Q: What are the two sequences?

A: The target is a phospholipase D-like domain-containing protein from Bacteroidota: MQKNQKLRWLNNGTAPFLSKEIQSHDVFDFMLNELKRADTIVISSFAITEAYIRRLIKNSNRIGFVTLFLDVTIGTRNPRLTAYASMNVNELFLLNNHSKTIYMSGSGKELLAVMSNNATNNHRYESGIVFSDSEIIRQFVKQYETMKAESCNYDNPG

The starting design is a 64-residue minibinder: MSLEEEFLERMKRMYAEMIRAFRKSRNGSEEARREYRRKRREYRRFVRRYIRRFFYKDYRFFKR

The two are predicted to dock like this:
Amino acid sequence: MQKNQKLRWLNNGTAPFLSKEIQSHDVFDFMLNELKRADTIVISSFAITEAYIRRLIKNSNRIGFVTLFLDVTIGTRNPRLTAYASMNVNELFLLNNHSKTIYMSGSGKELLAVMSNNATNNHRYESGIVFSDSEIIRQFVKQYETMKAESCNYDNPG
Amino acid sequence: MSLEEEFLERMKRMYAEMIRAFRKSRNGSEEARREYRRKRREYRRFVRRYIRRFFYKDYRFFKR
Repeated sequence: MQKNQKLRWLNNGTAPFLSKEIQSHDVFDFMLNELKRADTIVISSFAITEAYIRRLIKNSNRIGFVTLFLDVTIGTRNPRLTAYASMNVNELFLLNNHSKTIYMSGSGKELLAVMSNNATNNHRYESGIVFSDSEIIRQFVKQYETMKAESCNYDNPG
Repeated sequence: MSLEEEFLERMKRMYAEMIRAFRKSRNGSEEARREYRRKRREYRRFVRRYIRRFFYKDYRFFKR
């Protein structure tokens, strides 16, 4: 007997999960498909994969502006990937960061995922919630400005 | 060591220098902030060189 959890909206305006089958890219796809087009995407993660960045590129016709927060150690652990990310997002901020969030706004809506998953791919139990409630979302979004102020800013060089 | 590995090692060192300068700039003089901005420019310039040389076909965000 197979036990699968899928991302779906509950009546309280959330889409929670606890699953080995739901990765950050599945949450990303769920959110983007809900909006159809995202004018703004903000992603925070400890680490990121090239495949995740290529997913951003693949969807670039449905995305306006991408901001990425990554842990400052990525630049020494994986300089190639850091360079690749810097060229393929609109803003890259580097700081002491262990948060894992996805924010999207577009089509008159806002969505926020808060989760245990990095922007990577692994097959272990991860948990999270996608929120649609603007009051909850505002609590997180206002902190992105504080995070930027603490970051080494690394805008797209060219 | 390959040419790309040489670029990556230099890029890693320049990154570390930029981060050190950044940290000093948080509590520092205008001179410290200027040094951080200089290190950041150097690092970003080198990243552009690296990308142009080793990611030629992946520059969708570059102007054509």

Q: Where does the binder sit?

A: Its two helices cover the target's helical surface from Val72 to Met87 and the neighbouring C-terminal tail, around Cys152 and Tyr154. All structures and binding outcomes here come from computation, not experiment. The starting design is the first template, the best design so far, on which mutations are made.

Q: Take E4V/F22Y, in helix 1. Glu4 forms a salt bridge with target Arg80, and Phe22 rests on target Ser151 and Cys152. What happens?

A: A large predicted loss, so the template stays. Tyr22 adds hydrogen bonds to the target backbone, but Val4 loses Arg80, and binder Asp58 loses its salt bridge to target Arg54. The missing charge pairs are the likely cost.

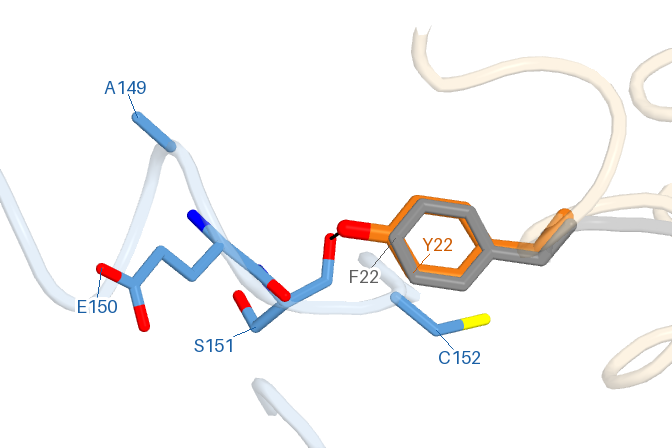
F22Y beside target Ala149 to Cys152, with the old side chain gray, the new one orange and target residues blue. The close-ups each come from a single predicted structure, whose polar contacts are dashed; the discussion ignores those that don't recur across predictions.

Q: And F55L, where helix 2's Phe55 lies against target Arg80 and Tyr84?

A: Predicted affinity rises, and this becomes the template. Leu55 keeps only Tyr84, and binder Phe61 leaves target Ile57. A smaller hydrophobic side chain may fit more comfortably, though the contacts don't explain the gain.

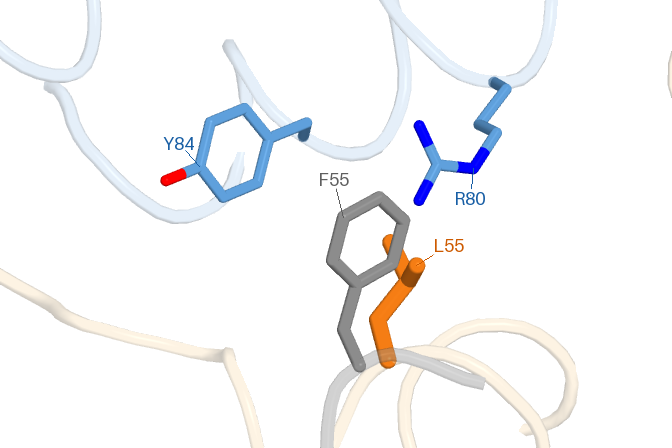
F55L with target Arg80 and Tyr84.

Q: What about F22Y/R64A? Phe22 covers target Ser151 and Cys152, while the terminal Arg64 has no stable partner.

A: Predicted affinity holds level, and neither mutation is kept. Tyr22 again bonds to the backbone of target Glu150 and Ser151, and Ala64 stays free. Tyrosine seems tolerated, which points to E4V in the earlier loss.

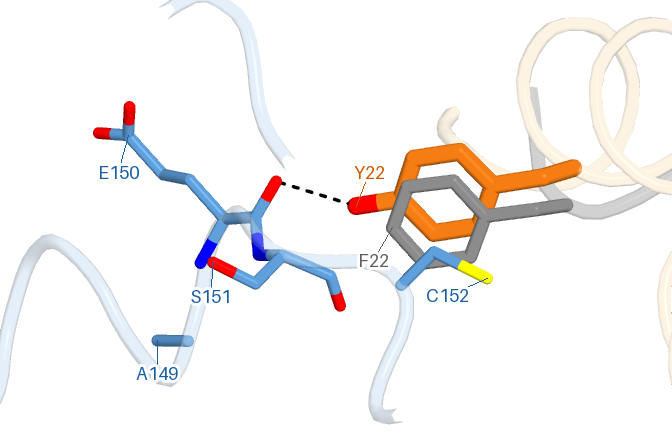
F22Y with target Ala149 to Cys152.

Q: Consider Y15I/Y50R/I51L. Tyr15 bonds to target Val72's backbone and touches Gly75, Thr76 and Leu94. Tyr50 meets target Arg80 and Ala83, and Ile51 meets Ala83 and Met87.

A: Predicted affinity falls sharply, and the design is dropped. The binder cannot be placed reliably, so its new contacts are unknown. Removing an aromatic ring from each helix may be too much.

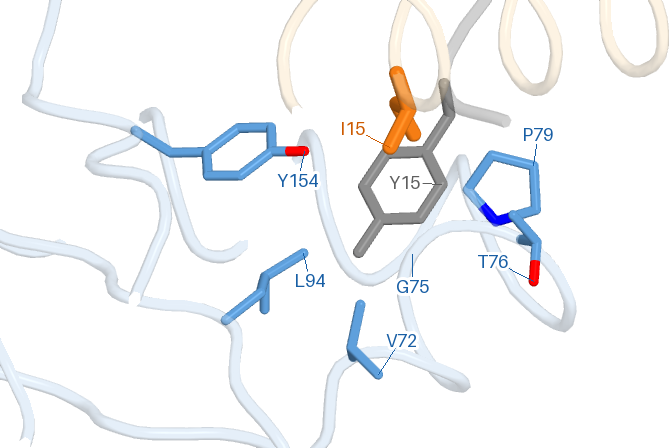
Y15I with target Val72, Gly75, Thr76, Pro79, Leu94 and Tyr154.

Q: How does Y59W fare? Tyr59, late in helix 2, leans on target Met87.

A: The prediction hardly moves, so Tyr59 stays. Trp59 finds no lasting partner, and binder Arg60 leaves target Ile57, suggesting that these contacts contribute little.

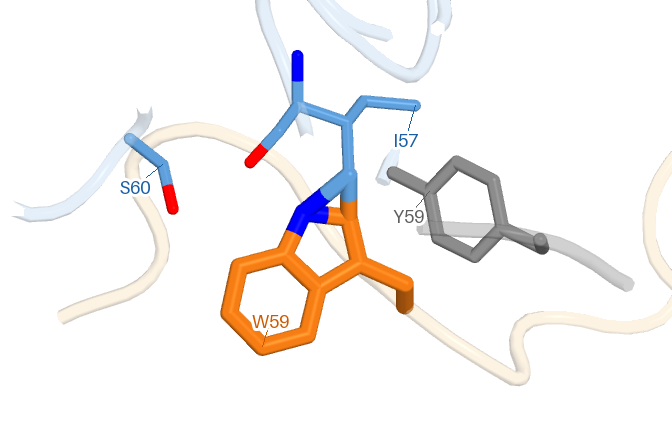
Y59W near target Ile57 and Ser60, with the old binder laid onto the new pose.

Q: In M18N/V47F, helix 1's Met18 grazes target Cys152, and helix 2's Val47 touches target Ala83. What follows?

A: A predicted loss, leaving the template as it is. Asn18 still grazes Cys152, while Phe47 reaches target Thr82, Ala83 and Ser86. Despite that wider contact, the ring may crowd the interface, or asparagine, a poor helix former, may unsettle helix 1.

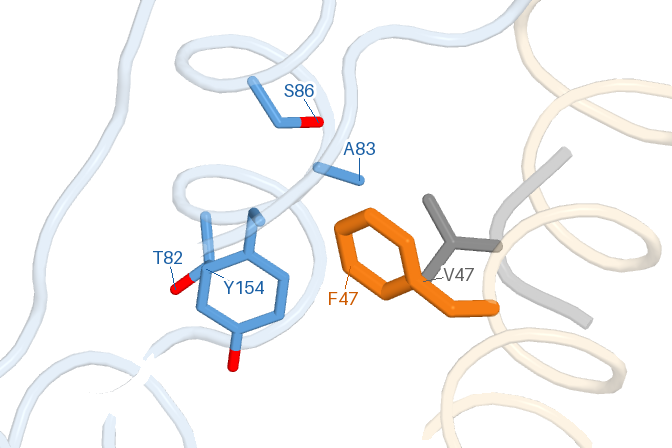
V47F with target Thr82, Ala83, Ser86 and Tyr154.

Q: What of F22H/Y43F? Phe22 sits on target Ser151 and Cys152, and helix 2's Tyr43 only brushes target Thr82.

A: This is a predicted gain and the new template. His22 keeps both contacts and bonds to Ser151's backbone. Phe43 settles against target Tyr154, as does binder Tyr15, although binder Val47 and Ile51 leave target Ala83. An aromatic cluster around Tyr154 may help, but neither mutation can take sole credit.

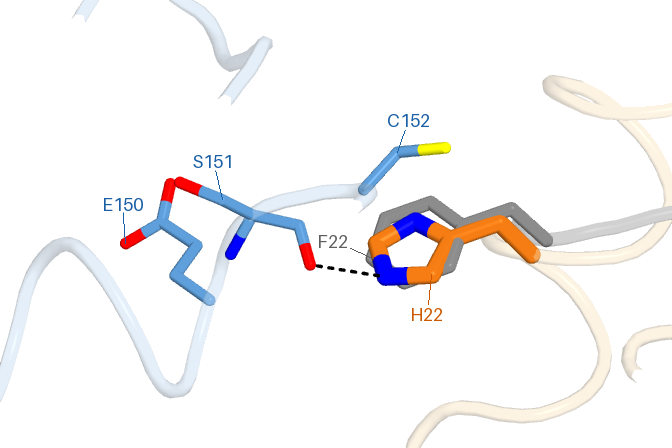
F22H with target Glu150, Ser151 and Cys152.

Q: And Y50R/R60K, in helix 2? Tyr50 lies over target Arg80 and Ala83, and Arg60 over target Ile57 and Asn88.

A: Predicted affinity falls, so both are discarded. Lys60 keeps Ile57 and makes a backbone hydrogen bond with Asn88, but Arg50 holds nothing, and helix 1 sheds contacts. Trading a ring for a positive charge near Arg80 is the likelier cause.

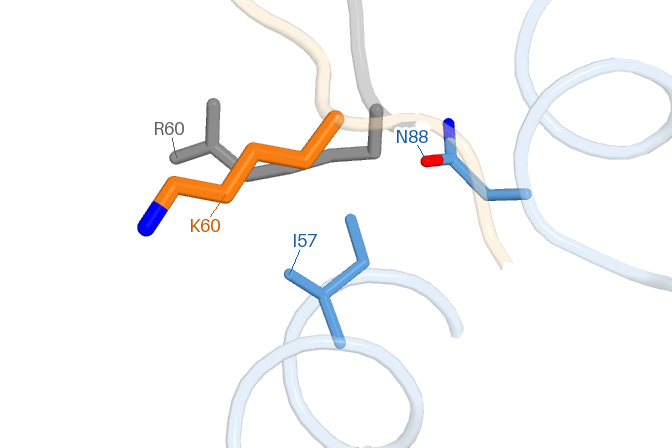
R60K with target Ile57 and Asn88.

Q: What does F62Y do? Phe62, in the binder's tail, contacts target Ser60, Ile63, Val66 and Asn88.

A: There is no clear predicted change, and the template stands. Tyr62 moves to target Ile57, suggesting a tail with several comparable resting places.

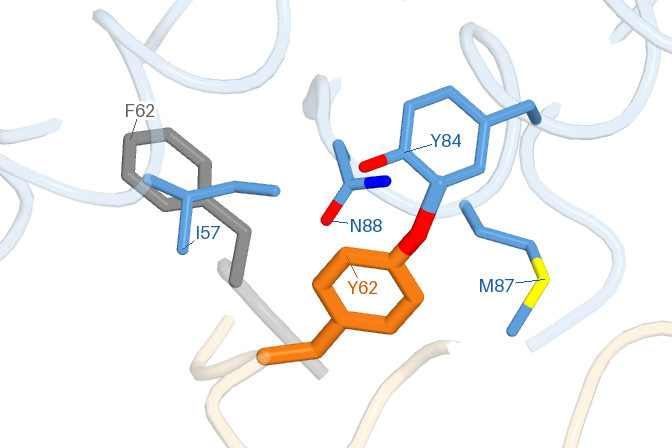
F62Y with target Ile57, Tyr84, Met87 and Asn88, the old binder laid onto the new pose.

Q: In R48L/K63S, helix 2's Arg48 touches target Pro157, and the tail's Lys63 bonds to target Ile63's backbone. What is the result?

A: Predicted affinity is about the same, and the template is retained. Neither replacement engages the target, so both contacts look dispensable.

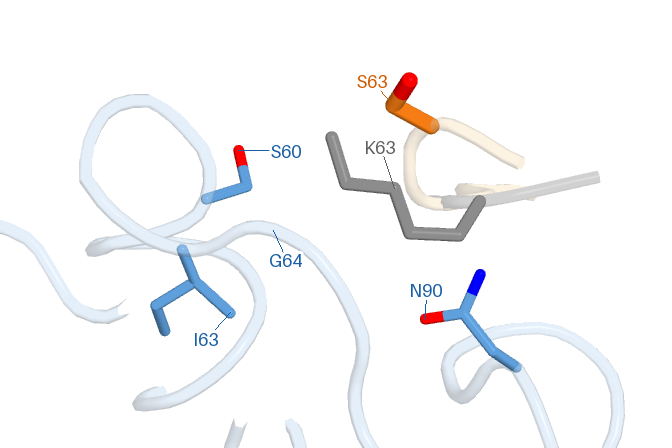
K63S near target Ser60, Ile63, Gly64 and Asn90.

Q: Take I19N/R23Y/R64Q. On helix 1, Ile19 contacts target Val72 and Cys152, and Arg23 skims Val72. Arg64 now bonds to target Ser86's backbone and pairs with Asp155.

A: The design shows a predicted loss and is set aside. Asn19 only skims its neighbours, Tyr23 and Gln64 are unengaged, and binder Arg40 lets go of target Asn153. A polar residue probably suits the hydrophobic Val72 and Cys152 poorly, though the lost salt bridge could also matter.

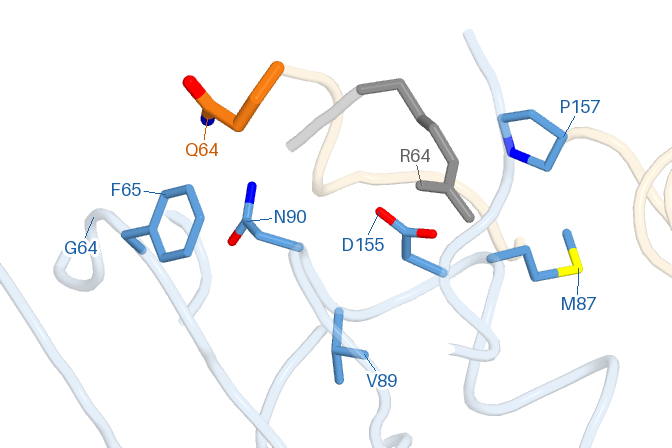
R64Q near target Gly64, Phe65, Met87, Val89, Asn90, Asp155 and Pro157.

Q: What about R40H/F61E/F62Y? Helix 2's Arg40 bonds to the backbone of target Asn153 and Asp155. Phe61 has no steady partner, and Phe62 contacts target Ser60, Ile63, Val66 and Asn88.

A: Predicted affinity rises, and all three enter the template. His40 bonds to the backbone of target Asn153 and Tyr154 and lies along Asp155 to Pro157, while binder Tyr36 and Arg37 also reach Pro157. Glu61 is free, and Tyr62 meets target Ile57. Since F62Y alone is neutral, histidine's hold on the target's tail is a plausible cause, though Glu61 may contribute.

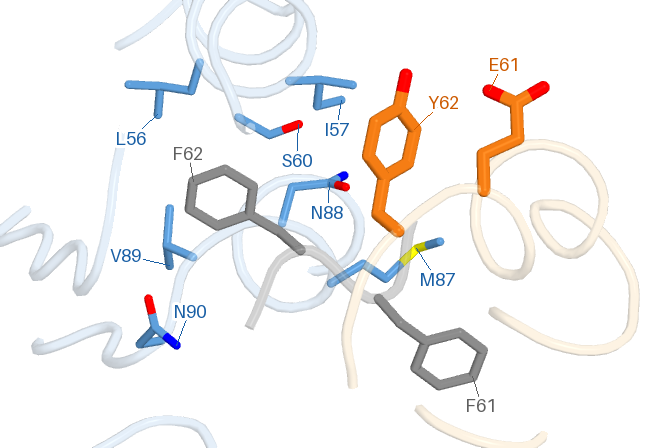
F62Y and F61E near target Leu56, Ile57, Ser60 and Met87 to Asn90.

Q: And H22Q/R26N/Y36M? His22 holds target Ser151 and Cys152, the loop's Arg26 touches target Glu150, and helix 2's Tyr36 spans target Cys152 and Pro157.

A: A predicted loss, so the template remains. Gln22 keeps the backbone bond but covers only Cys152, Asn26 disengages, and Met36 scarcely reaches Pro157. Binder Arg37 and His40 lose contacts too, suggesting a looser grip on the target's tail.

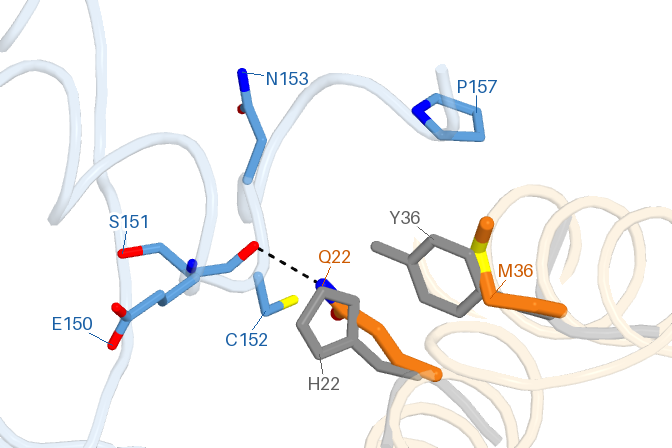
H22Q and Y36M with target Glu150 to Asn153 and Pro157.

Q: How about F43I, where Phe43 rests against target Tyr154?

A: Predicted affinity falls steeply, and Phe43 stays. Ile43 makes no stable contact, and binder Tyr15, Ile19 and Tyr36 each lose an interaction. Isoleucine is hydrophobic too, so the ring's reach and flat shape probably matter.

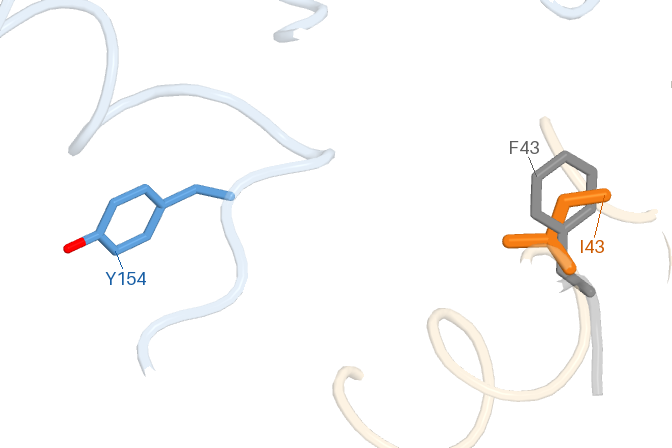
F43I with target Tyr154.

Q: In R23F/H40L/Y50V, Arg23 skims target Val72, His40 lines target Asn153 to Pro157, and Tyr50 covers target Arg80 and Ala83. How does that fare?

A: It gives a predicted loss and is not kept. Phe23 gains target Val72 and Asn96, but Leu40 cannot make side-chain hydrogen bonds and only brushes the target's tail, while Val50 loses contact. Either of those two could be responsible.

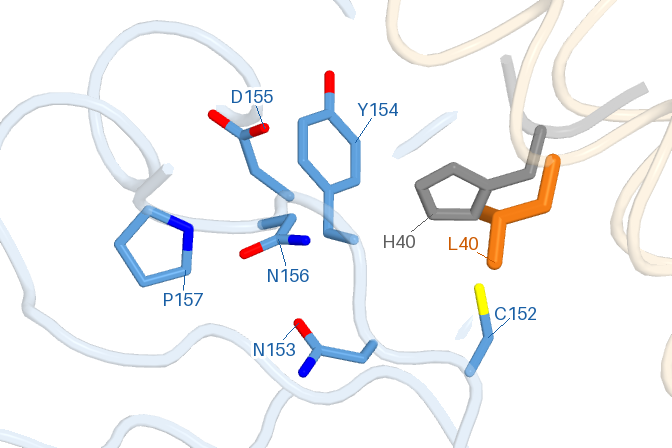
H40L with target Cys152 to Pro157.

Q: Consider Y15L/D58R/Y62E. Tyr15 bonds to target Val72's backbone and touches Gly75 and Leu94. Asp58 grazes target Arg54, and Tyr62 meets target Ile57.

A: Predicted affinity falls, and the template is unchanged. Glu62 gains a salt bridge with target Arg54 and a hydrogen bond to Tyr84. However, Leu15 loses its hold on Val72, and Arg58 sits near target Arg80. The missing ring, charge repulsion or both may outweigh the new bonds.

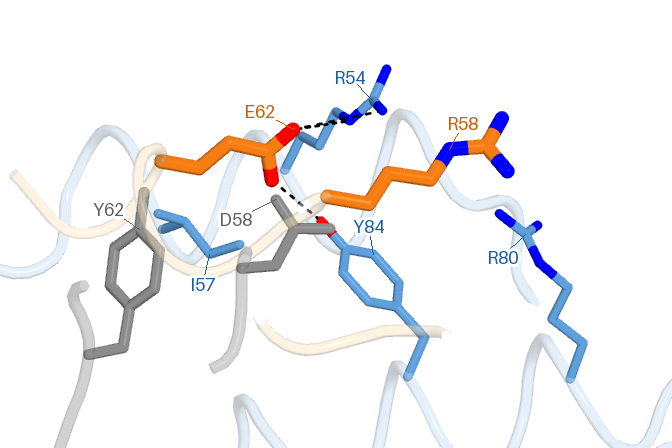
Y62E and D58R with target Arg54, Ile57, Arg80 and Tyr84, the old binder laid onto the new pose.

Q: What of L8I/Y62L/R64S? Helix 1's Leu8 contacts target Pro79 and Arg80, Tyr62 touches target Ile57, and Arg64 brushes target Asn90.

A: No real predicted difference emerges, so none is adopted. Ile8 preserves both contacts, Leu62 shifts to target Arg54, and Ser64 is free. A similar hydrophobic residue seems adequate at position 8, and the binder's tail again looks forgiving.

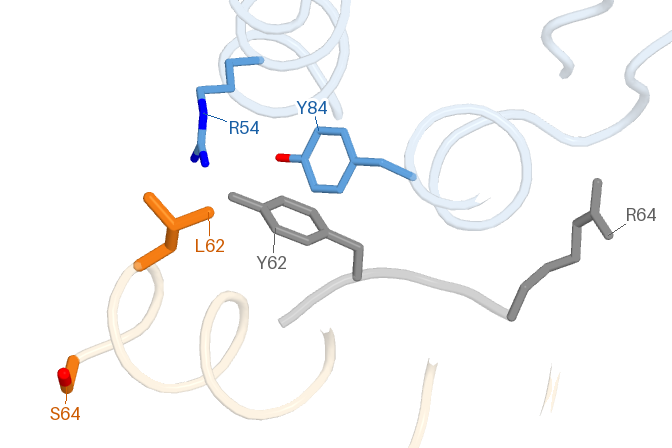
Y62L and R64S near target Arg54 and Tyr84, with the old binder laid onto the new pose.

Q: And Y15F/R23I? Tyr15 bonds to target Val72's backbone and lies against Val72, Gly75 and Leu94, while Arg23 skims Val72.

A: Predicted affinity stays level, and the template holds. Phe15 keeps all three packing contacts without the hydrogen bond, and Ile23 is unengaged. The ring appears to matter more than its hydroxyl.

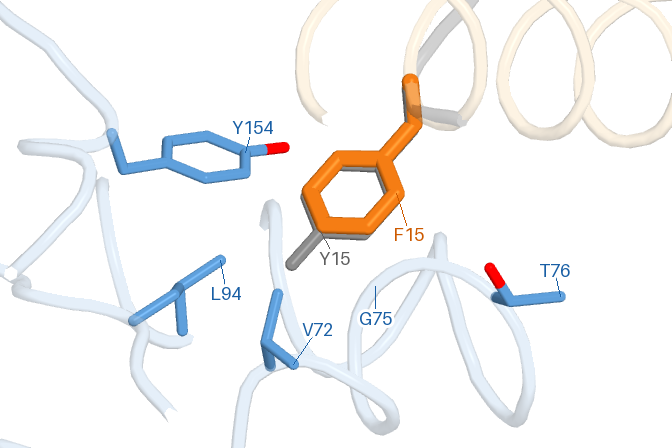
Y15F with target Val72, Gly75, Thr76, Leu94 and Tyr154.

Q: Which design is best overall?

A: The template carrying F22H/R40H/Y43F/F55L/F61E/F62Y, with a confidently modelled interface and a large predicted gain over the start: MSLEEEFLERMKRMYAEMIRAHRKSRNGSEEARREYRRKHREFRRFVRRYIRRFLYKDYREYKR

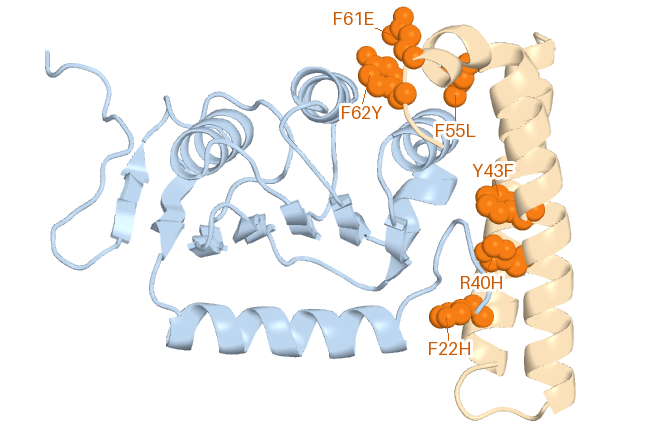
The final complex, with the target pale blue, the binder pale orange and side chains that differ from the start as orange spheres.

Q: What does this target want from a binder?

A: Along the target's tail, the predictions favor an aromatic ring at binder position 43 against Tyr154, and leucine over phenylalanine at 55 beside target Tyr84. Single mutations support both. Combined mutations suggest histidines at binder positions 22 and 40 to bond with the target backbone, and Tyr36 to cover target Pro157.

Across the target's helical surface, they favor binder rings at 15 and 50, hydrophobic residues at 8 and 19, and Glu4 opposite target Arg80. Binder positions 62 to 64 appear tolerant. The predictions argue against swapping the central rings for aliphatic side chains, making position 19 polar, or placing positive charge near target Arg80.